User: A tyrosine on a surface helix, with a serine beside it and charged residues nearby, marks this site on an AAA family ATPase from Pseudomonadota. How does my 64-residue minibinder sit against it?

Target: MPAATASGGGAMEKLLLLSGASGAGKSSIAKELEDRFQFRRISSSGYLRSYGQSLSAEGEKHQLQELGDRLDDETDFTWIVDEVAAPTVDRAPEQSNWLLDAVRKPRQVLHFRRRFGPHIRHIHLTAPEAVLVQRYNERAKPGDTPYAEVIAHSNEITARSLGRVADHIFDTSALSPADIAQRIMEAWGVEA

Starting binder: MTKEELKELFKEYLSLLGKIILKEKDPKKRKKYRKAHRIIFVFEEDIDIEDVPKVLEEVIKALQ

Folding the sequences together gives this model.
């Protein structure tokens, strides 16, 4: 009687990898997917924070980036799949749709594709540089890192380049969040 | 023991393991500690009190 106890009974259907530069619209698209299409977010930052008290508020972003880089090196980029995504999905078998917006390297995307197969789609969000600059400056506070320095960081450079391995790229200045979310849902359609 | 008390206990355990992992120089021990850490992490995010004995057994097994 395999009612509620079968680990394969409930089925994850969609796992979205969402990437894009700072200001590209990842939060707006993720919220649209969560609200309309029952996506649940996989928290890689929560995983990194769980390493504990050594992370101060003022240094937290930098320390999380360093920890992530160290885990990339130690695990050959598999930690985000094997230690975060897979266990999270496995513990909630009734949840069908998942998203993760923290992939930073093509090799991480590769490991997701190998582990989850056809359930994976990778969507990269873009906007014209002028729009990205404007969005950053509208949110900036006195003392924040200048935009030029943000885009020079190796992690930001890599995040901007993930479009080359994405299944689809959407321009958030050209399409509304609702339109993009609908097109994302179509990404699991018929292959060519 | 309440769900909130368990959550706090497991957060403390996660923090301790995180510090141990970051300082551990033997890659085989780090791998064991990371396995234990991720078992606790996934459980702490959505605690079901009835699962506590099973989760602790999994953690002990990962550390051996």
């Amino acid at each position: 009687m395999p009612a509620a106890t079968a680990s394969g009974g409930g089925a994850m259907e969609k796992l979205l990898l969402l990437s894009g530069a700072s200001g590209a619209g990842k939060s707006s698209i993720a919220k649209e997917l969560e609200d309309r299409f029952q996506f649940r977010r996989i928290s890689s930052s929560g995983y990194l924070r769980s390493y504990g008290q050594s992370l101060s508020a003022e240094g937290e972003k930098h320390q999380l980036q360093e920890l992530g880089d160290r885990l990339d090196d130690e695990t050959d980029f598999t930690w985000i799949v094997d230690e975060v995504a897979a266990p999270t999905v496995d513990r909630a078998p009734e949840q069908s749709n998942w998203l993760l917006d923290a992939v930073r390297k093509p090799r991480q995307v590769l490991h997701f594709r190998r582990r989850f197969g056809p359930h994976i789609r990778h969507i990269h969000l873009t906007a014209p540089e002028a729009v990205l600059v404007q969005r950053y400056n509208e949110r900036a506070k006195p003392g924040d890192t200048p935009y030029a320095e943000v885009i020079a960081h190796s992690n930001e450079i890599t995040a901007r380049s993930l479009g080359r391995v994405a299944d689809h790229i959407f321009d958030t200045s050209a399409l509304s969040p609702a339109d993009i979310a609908q097109r994302i849902m179509e990404a699991w359609g018929v292959e060519a | 023991m309440t769900k909130e008390e368990l959550k706090e206990l497991f957060k403390e355990y996660l923090s301790l393991l995180g510090k141990i992992i970051l300082k551990e120089k033997d890659p085989k021990k780090r791998k064991k500690y990371r396995k234990a850490h991720r078992i606790i992490f996934v459980f702490e995010e959505d605690i079901d009190i009835e699962d506590v004995p099973k989760v602790l057994e999994e953690v002990i097994k990962a550390l051996q």

Model: The structures and binding effects here are all computed, and only experiments could confirm them. That tyrosine is the target's Tyr51, and the serine is Ser50. The binder's first and second helices both lie against them, and the second also reaches the target's Tyr47, Glu74, Glu83, Pro87 and Arg91. Each mutant is compared with the working design, the best so far, which begins as your starting sequence.

User: What happens with tyrosine in place of the binder's His37?

Model: His37, in the second helix, rests against the target's Tyr47, Ser50 and Tyr51 and hydrogen-bonds to Ser50. The mutant ranks far lower, so histidine stays. No reliable binding pose emerges, perhaps because the longer tyrosine cannot fit the same space or reproduce the hydrogen bond.

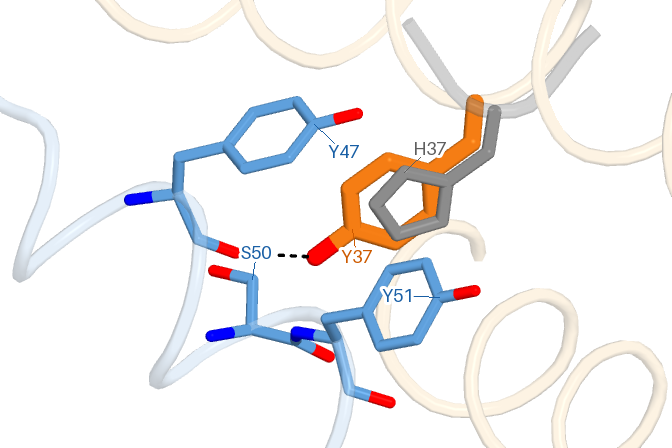
Tyrosine (orange) in place of the binder's His37 (gray), with the target's Tyr47, Ser50 and Tyr51 in blue. In every panel, a dashed line is a polar contact in that particular model; the discussion ignores those that don't recur across predictions.

User: And tyrosine in place of Leu22?

Model: This leucine in the binder's first helix touches the target's Tyr51 and has a backbone hydrogen bond with Arg70. The mutant ranks lower and is set aside. Its placement on the target is uncertain, and a plausible cause is that a large, rigid ring fits poorly where leucine sat.

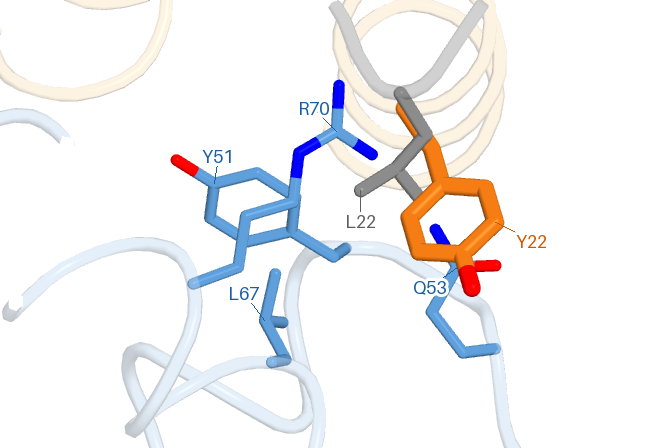
Tyrosine in place of Leu22, near the target's Tyr51, Gln53, Leu67 and Arg70.

User: What about serine in place of Leu14?

Model: Leu14, also in the first helix, leans on the target's Ser50. This mutant ranks higher and becomes the working design. The serine only grazes Ser50, but contacts appear elsewhere: the binder's Lys19 meets the target's Gly52, its His37 hydrogen-bonds to the Ser50 backbone, and its Phe43 meets the target's Arg91. Removing bulk may let the helices settle more favorably.

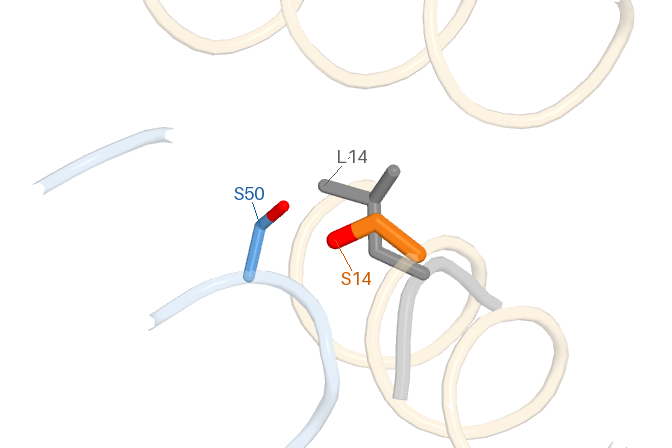
Serine in place of Leu14, beside the target's Ser50.

User: How does threonine do in place of Val42?

Model: Val42, in the binder's second helix, contacts the target's Pro87. Threonine ranks lower, so valine remains. The new side chain touches Pro87 and Arg91, with a backbone hydrogen bond to the latter. However, the binder's Asp51 loses its salt bridge to Arg91, and its Arg34 no longer lies against the target's Glu74. The local gain seems to cost more elsewhere.

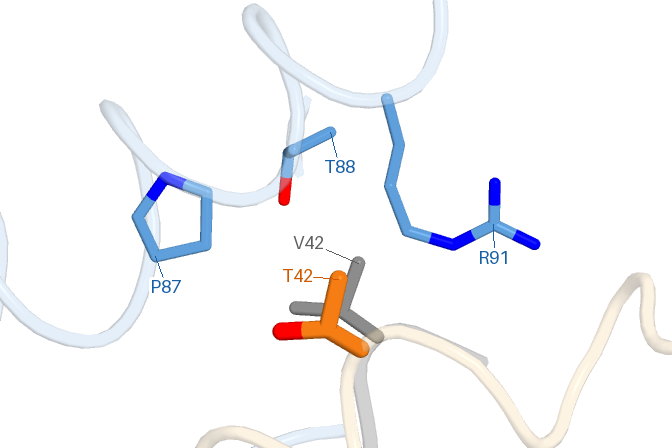
Threonine in place of Val42, with the target's Pro87, Thr88 and Arg91.

User: And alanine in place of Ser15?

Model: Ser15, in the first helix, only brushes the target's Ser50, Tyr51 and Gly52. The mutant ranks higher, and Ala15 joins Ser14 in the working design. Its backbone now hydrogen-bonds to the backbone of Ser50, although the binder's Lys19 leaves Gly52. Alanine favors helices and has no hydroxyl to strip of water, either of which could help a close approach.

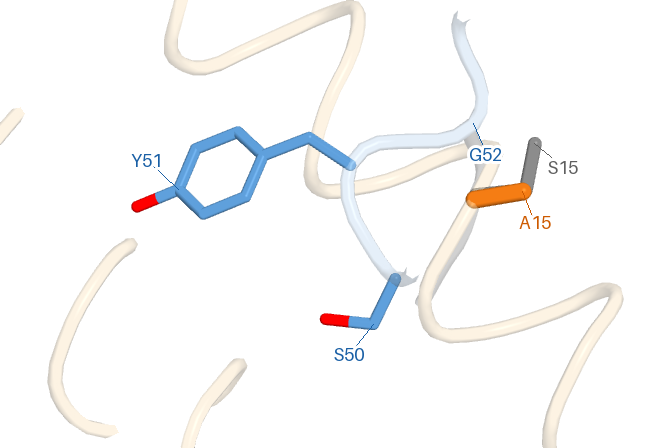
Alanine in place of Ser15, facing the target's Ser50, Tyr51 and Gly52.

User: What does tyrosine do in place of Phe43?

Model: Phe43, in the binder's second helix, lies against the target's Arg91. This mutant ranks far lower and is dropped. Tyrosine still meets Arg91, and the binder's Ser14 even gains a hydrogen bond to the backbone of the target's Ser50, so the contacts do not explain the fall.

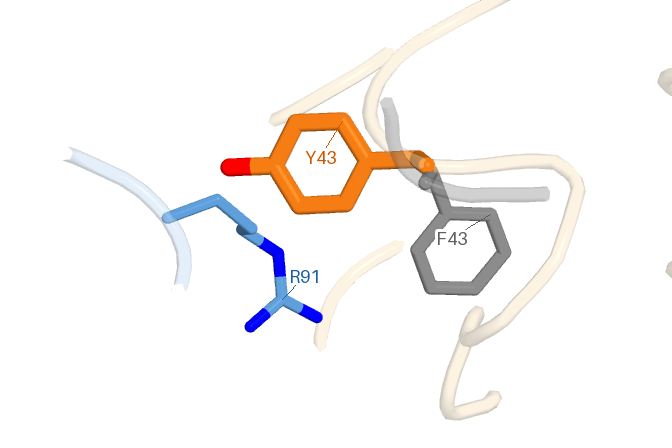
Tyrosine in place of Phe43, next to the target's Arg91.

User: What about leucine in place of Arg38?

Model: Arg38 extends from the second helix to touch the target's Glu83. With leucine the design ranks far lower, and the mutation is not kept. Leucine still reaches Glu83, but the binder's Val42 leaves the target's Pro87, while its Asp46 and Asp51 lose their backbone hydrogen bond and salt bridge, respectively, with the target's Arg91. A shorter, branched side chain may seat this end of the interface less well.

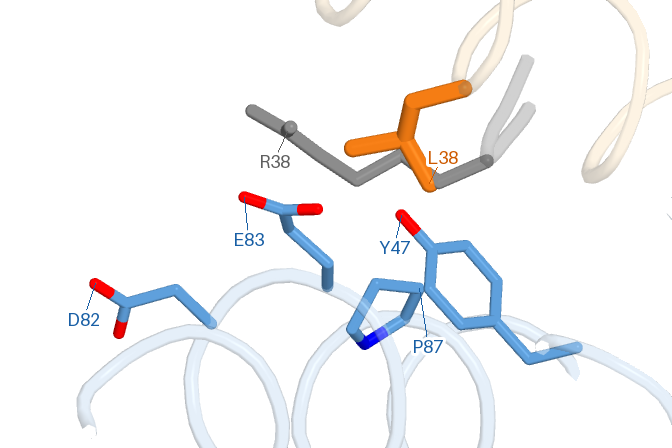
Leucine in place of Arg38, with the target's Tyr47, Asp82, Glu83 and Pro87.

User: And lysine in place of Arg34?

Model: Arg34, in the second helix, lies along the target's Glu74 and Glu83 and forms salt bridges with them. The mutant ranks far lower, so arginine stays. The prediction gives no dependable pose. Positive charge alone appears insufficient: arginine's broad guanidinium group can probably span these carboxylates in a way that lysine's amine cannot.

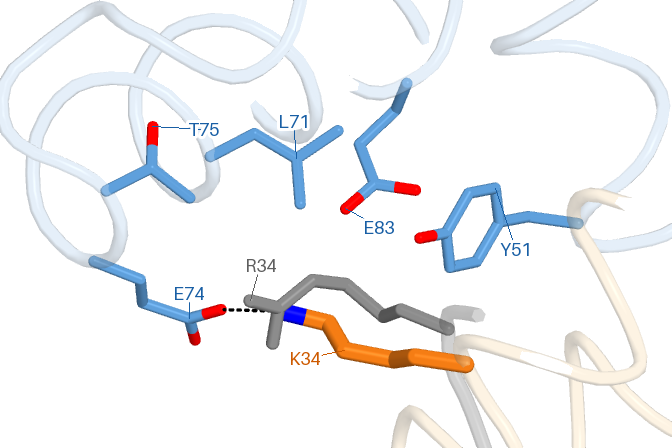
Lysine in place of Arg34, among the target's Tyr51, Leu71, Glu74, Thr75 and Glu83.

User: How does tyrosine fare in place of Gly18?

Model: Gly18, in the binder's first helix, makes only glancing contact with the target's Tyr51. Tyrosine ranks far lower and is discarded. The binder can no longer be placed with confidence, likely because the helix passes too close to the target to accommodate a ring.

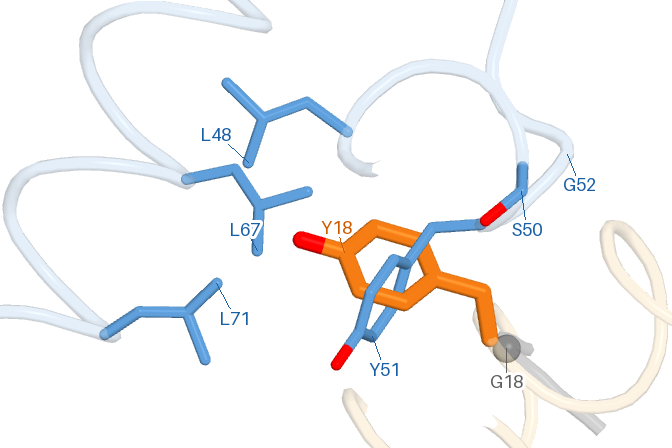
Tyrosine in place of Gly18, overlaid on the working design's pose, with the target's Leu48, Ser50, Tyr51, Gly52, Leu67 and Leu71.

User: What about glutamine in place of the binder's Asp51?

Model: From the third helix, Asp51 forms a salt bridge with the target's Arg91. The mutant ranks lower, leaving aspartate in the working design. Glutamine makes no lasting contact with the target, which suggests that the negative charge is what engages Arg91.

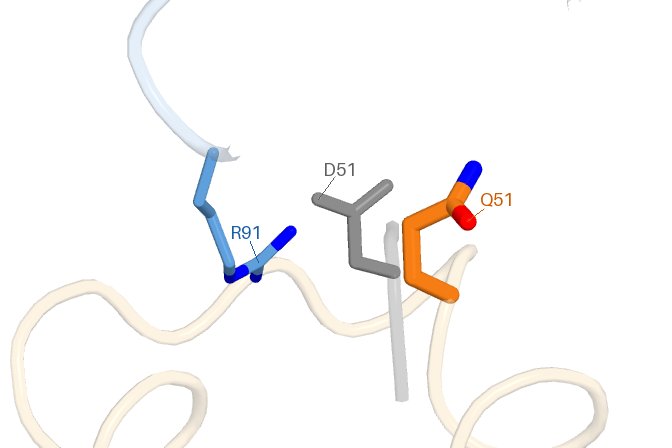
Glutamine in place of the binder's Asp51, with the target's Arg91.

User: And lysine in place of Leu22?

Model: In the working design, Leu22 touches the target's Tyr51, Gln53 and Arg70 and retains its backbone hydrogen bond with Arg70. Lysine ranks far lower and is not adopted. Its pose is unresolved, possibly because it brings positive charge near Arg70. Together with the tyrosine result, this points to a need for a medium-sized, nonpolar side chain.

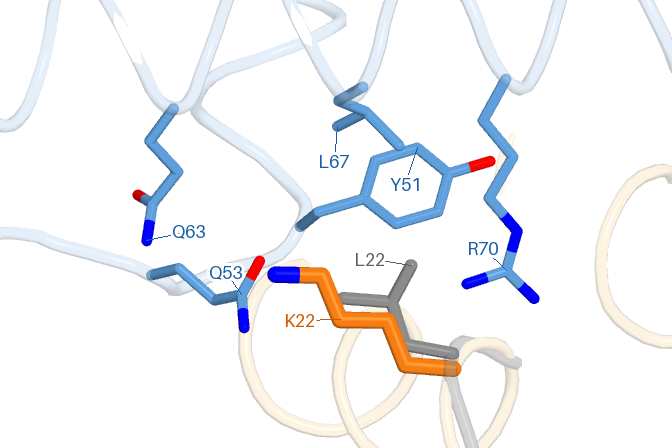
Lysine in place of Leu22, overlaid on the working design's pose, with the target's Tyr51, Gln53, Gln63, Leu67 and Arg70.

User: What happens with alanine in place of Gly18?

Model: This is again the glycine that skims the target's Tyr51. The mutant ranks far lower, so glycine remains. As with tyrosine, no trustworthy pose appears. Alanine usually stabilizes a helix relative to glycine, so the likely explanation is that even a methyl group is too large here.

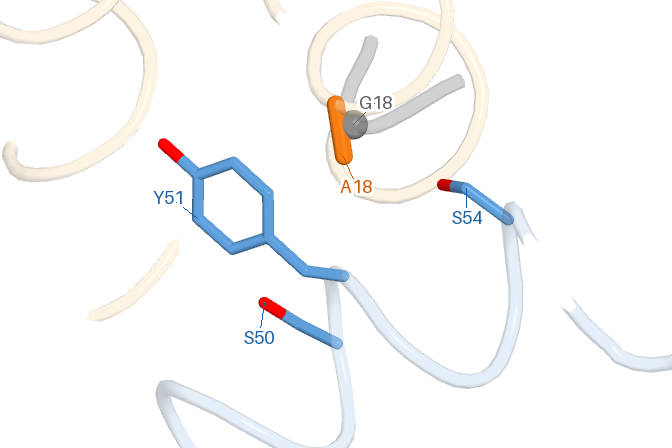
Alanine in place of Gly18, near the target's Ser50, Tyr51 and Ser54.

User: And leucine in place of Phe43?

Model: The binder's Phe43 still rests on the target's Arg91. Leucine ranks far lower and is left out. It scarcely reaches Arg91, while the binder's Ser14 again gains a hydrogen bond to the target's Ser50 backbone. Losing an aromatic face against arginine may matter, but tyrosine has one and also falls, so the preference seems specific to phenylalanine.

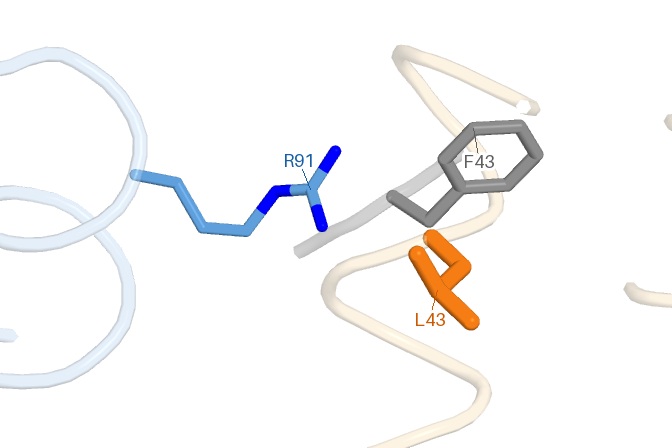
Leucine in place of Phe43, beside the target's Arg91.

User: What about tyrosine in place of Arg38?

Model: The binder's Arg38 contacts the target's Glu83, without a salt bridge. This mutant ranks far higher, and Tyr38 enters the working design alongside Ser14 and Ala15. The tyrosine keeps the Glu83 contact and also lies against the target's Tyr47 and Pro87. Given the leucine result, hydrophobicity alone is an unlikely explanation; the ring's reach and flat surface probably suit this patch.

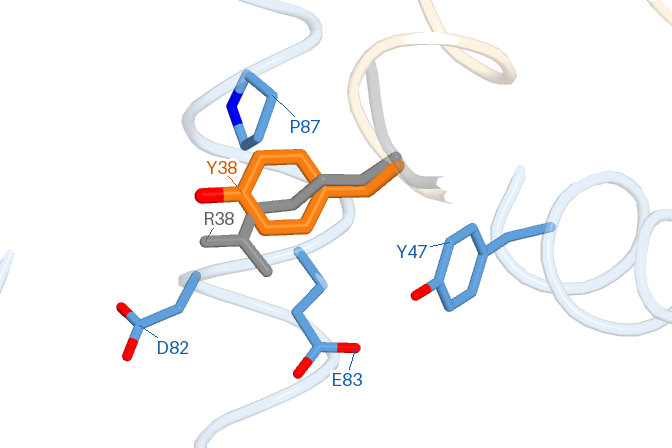
Tyrosine in place of Arg38, with the target's Tyr47, Asp82, Glu83 and Pro87.

User: How does histidine do in place of Phe41?

Model: Phe41, in the second helix, covers the target's Gly46, Tyr47 and Ser50. The mutant ranks far lower, so phenylalanine is retained. Histidine touches Tyr47 and Ser50 but misses Gly46. The binder's Ser14 gains a hydrogen bond to the Ser50 backbone as Ala15 loses its own, and its Arg30 and Arg34 stop lying against the target's Glu74. A smaller, more polar ring may shift the whole binder.

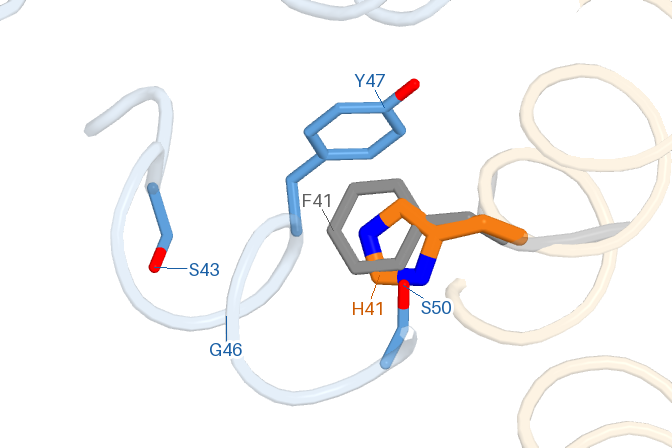
Histidine in place of Phe41, near the target's Ser43, Gly46, Tyr47 and Ser50.

User: And phenylalanine in place of His37?

Model: The binder's His37 sits among the target's Tyr47, Ser50 and Tyr51, now hydrogen-bonding to the side chain and backbone of Ser50. Phenylalanine ranks far lower and is not carried forward. No convincing pose is found. Since tyrosine also falls, the position probably depends on histidine's compact ring and its hydrogen-bonding nitrogens.

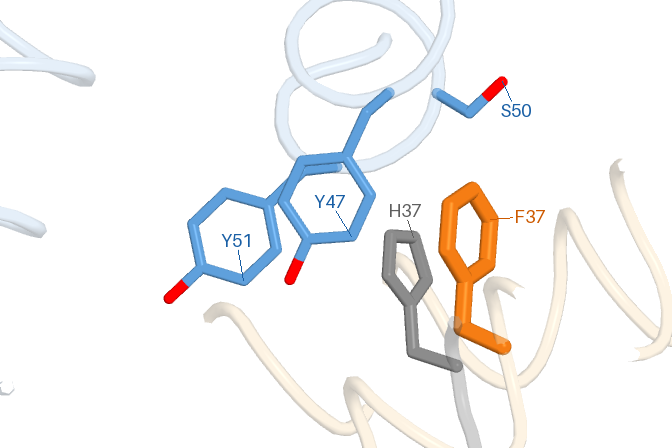
Phenylalanine in place of His37, with the target's Tyr47, Ser50 and Tyr51.

User: Which design comes out best overall?

Model: The one with serine in place of Leu14, alanine in place of Ser15 and tyrosine in place of Arg38. It ranks far higher than the start, and its interface is predicted with confidence.

Final binder: MTKEELKELFKEYSALLGKIILKEKDPKKRKKYRKAHYIIFVFEEDIDIEDVPKVLEEVIKALQ

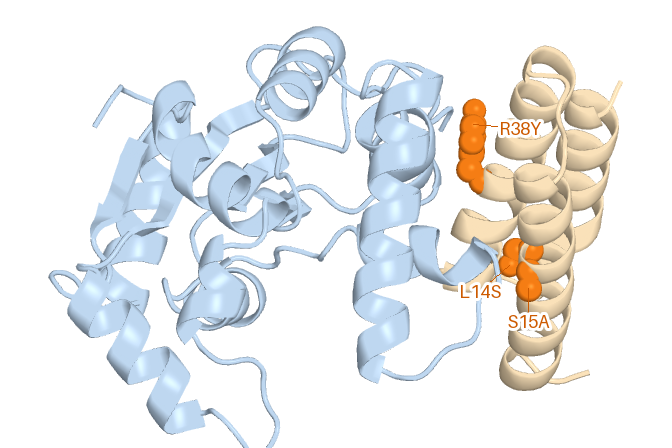
The final complex, with the target pale blue, the binder pale orange, and the changed side chains of Ser14, Ala15 and Tyr38 as orange spheres.

User: So what does this target want from a binder?

Model: The predictions favor a second helix that presents particular rings: His37 to hydrogen-bond with the target's Ser50, Tyr38 to span its Tyr47, Glu83 and Pro87, and Phe41 to cover its Gly46 and Tyr47. On the first helix, they favor small residues at 14 and 15, glycine at 18, and nonpolar Leu22 against the target's Tyr51.

Around that center, they favor complementary charges, with the binder's Arg34 bridging the target's Glu74 and Glu83 and its Asp51 pairing with the target's Arg91. The binder's Val42 and Phe43 supply nonpolar contact near that arginine. Its Ile21, Arg30 and Asp46 also touch the target, but no mutant tests them.

For predicted binding, avoid adding a side chain at binder position 18, tyrosine or positive charge at 22, larger rings at 37, leucine at 38 or 43, added polarity at 41 through 43, and loss of the charge at 51. Even lysine in place of Arg34 is strongly disfavored, so shape appears to matter along with charge.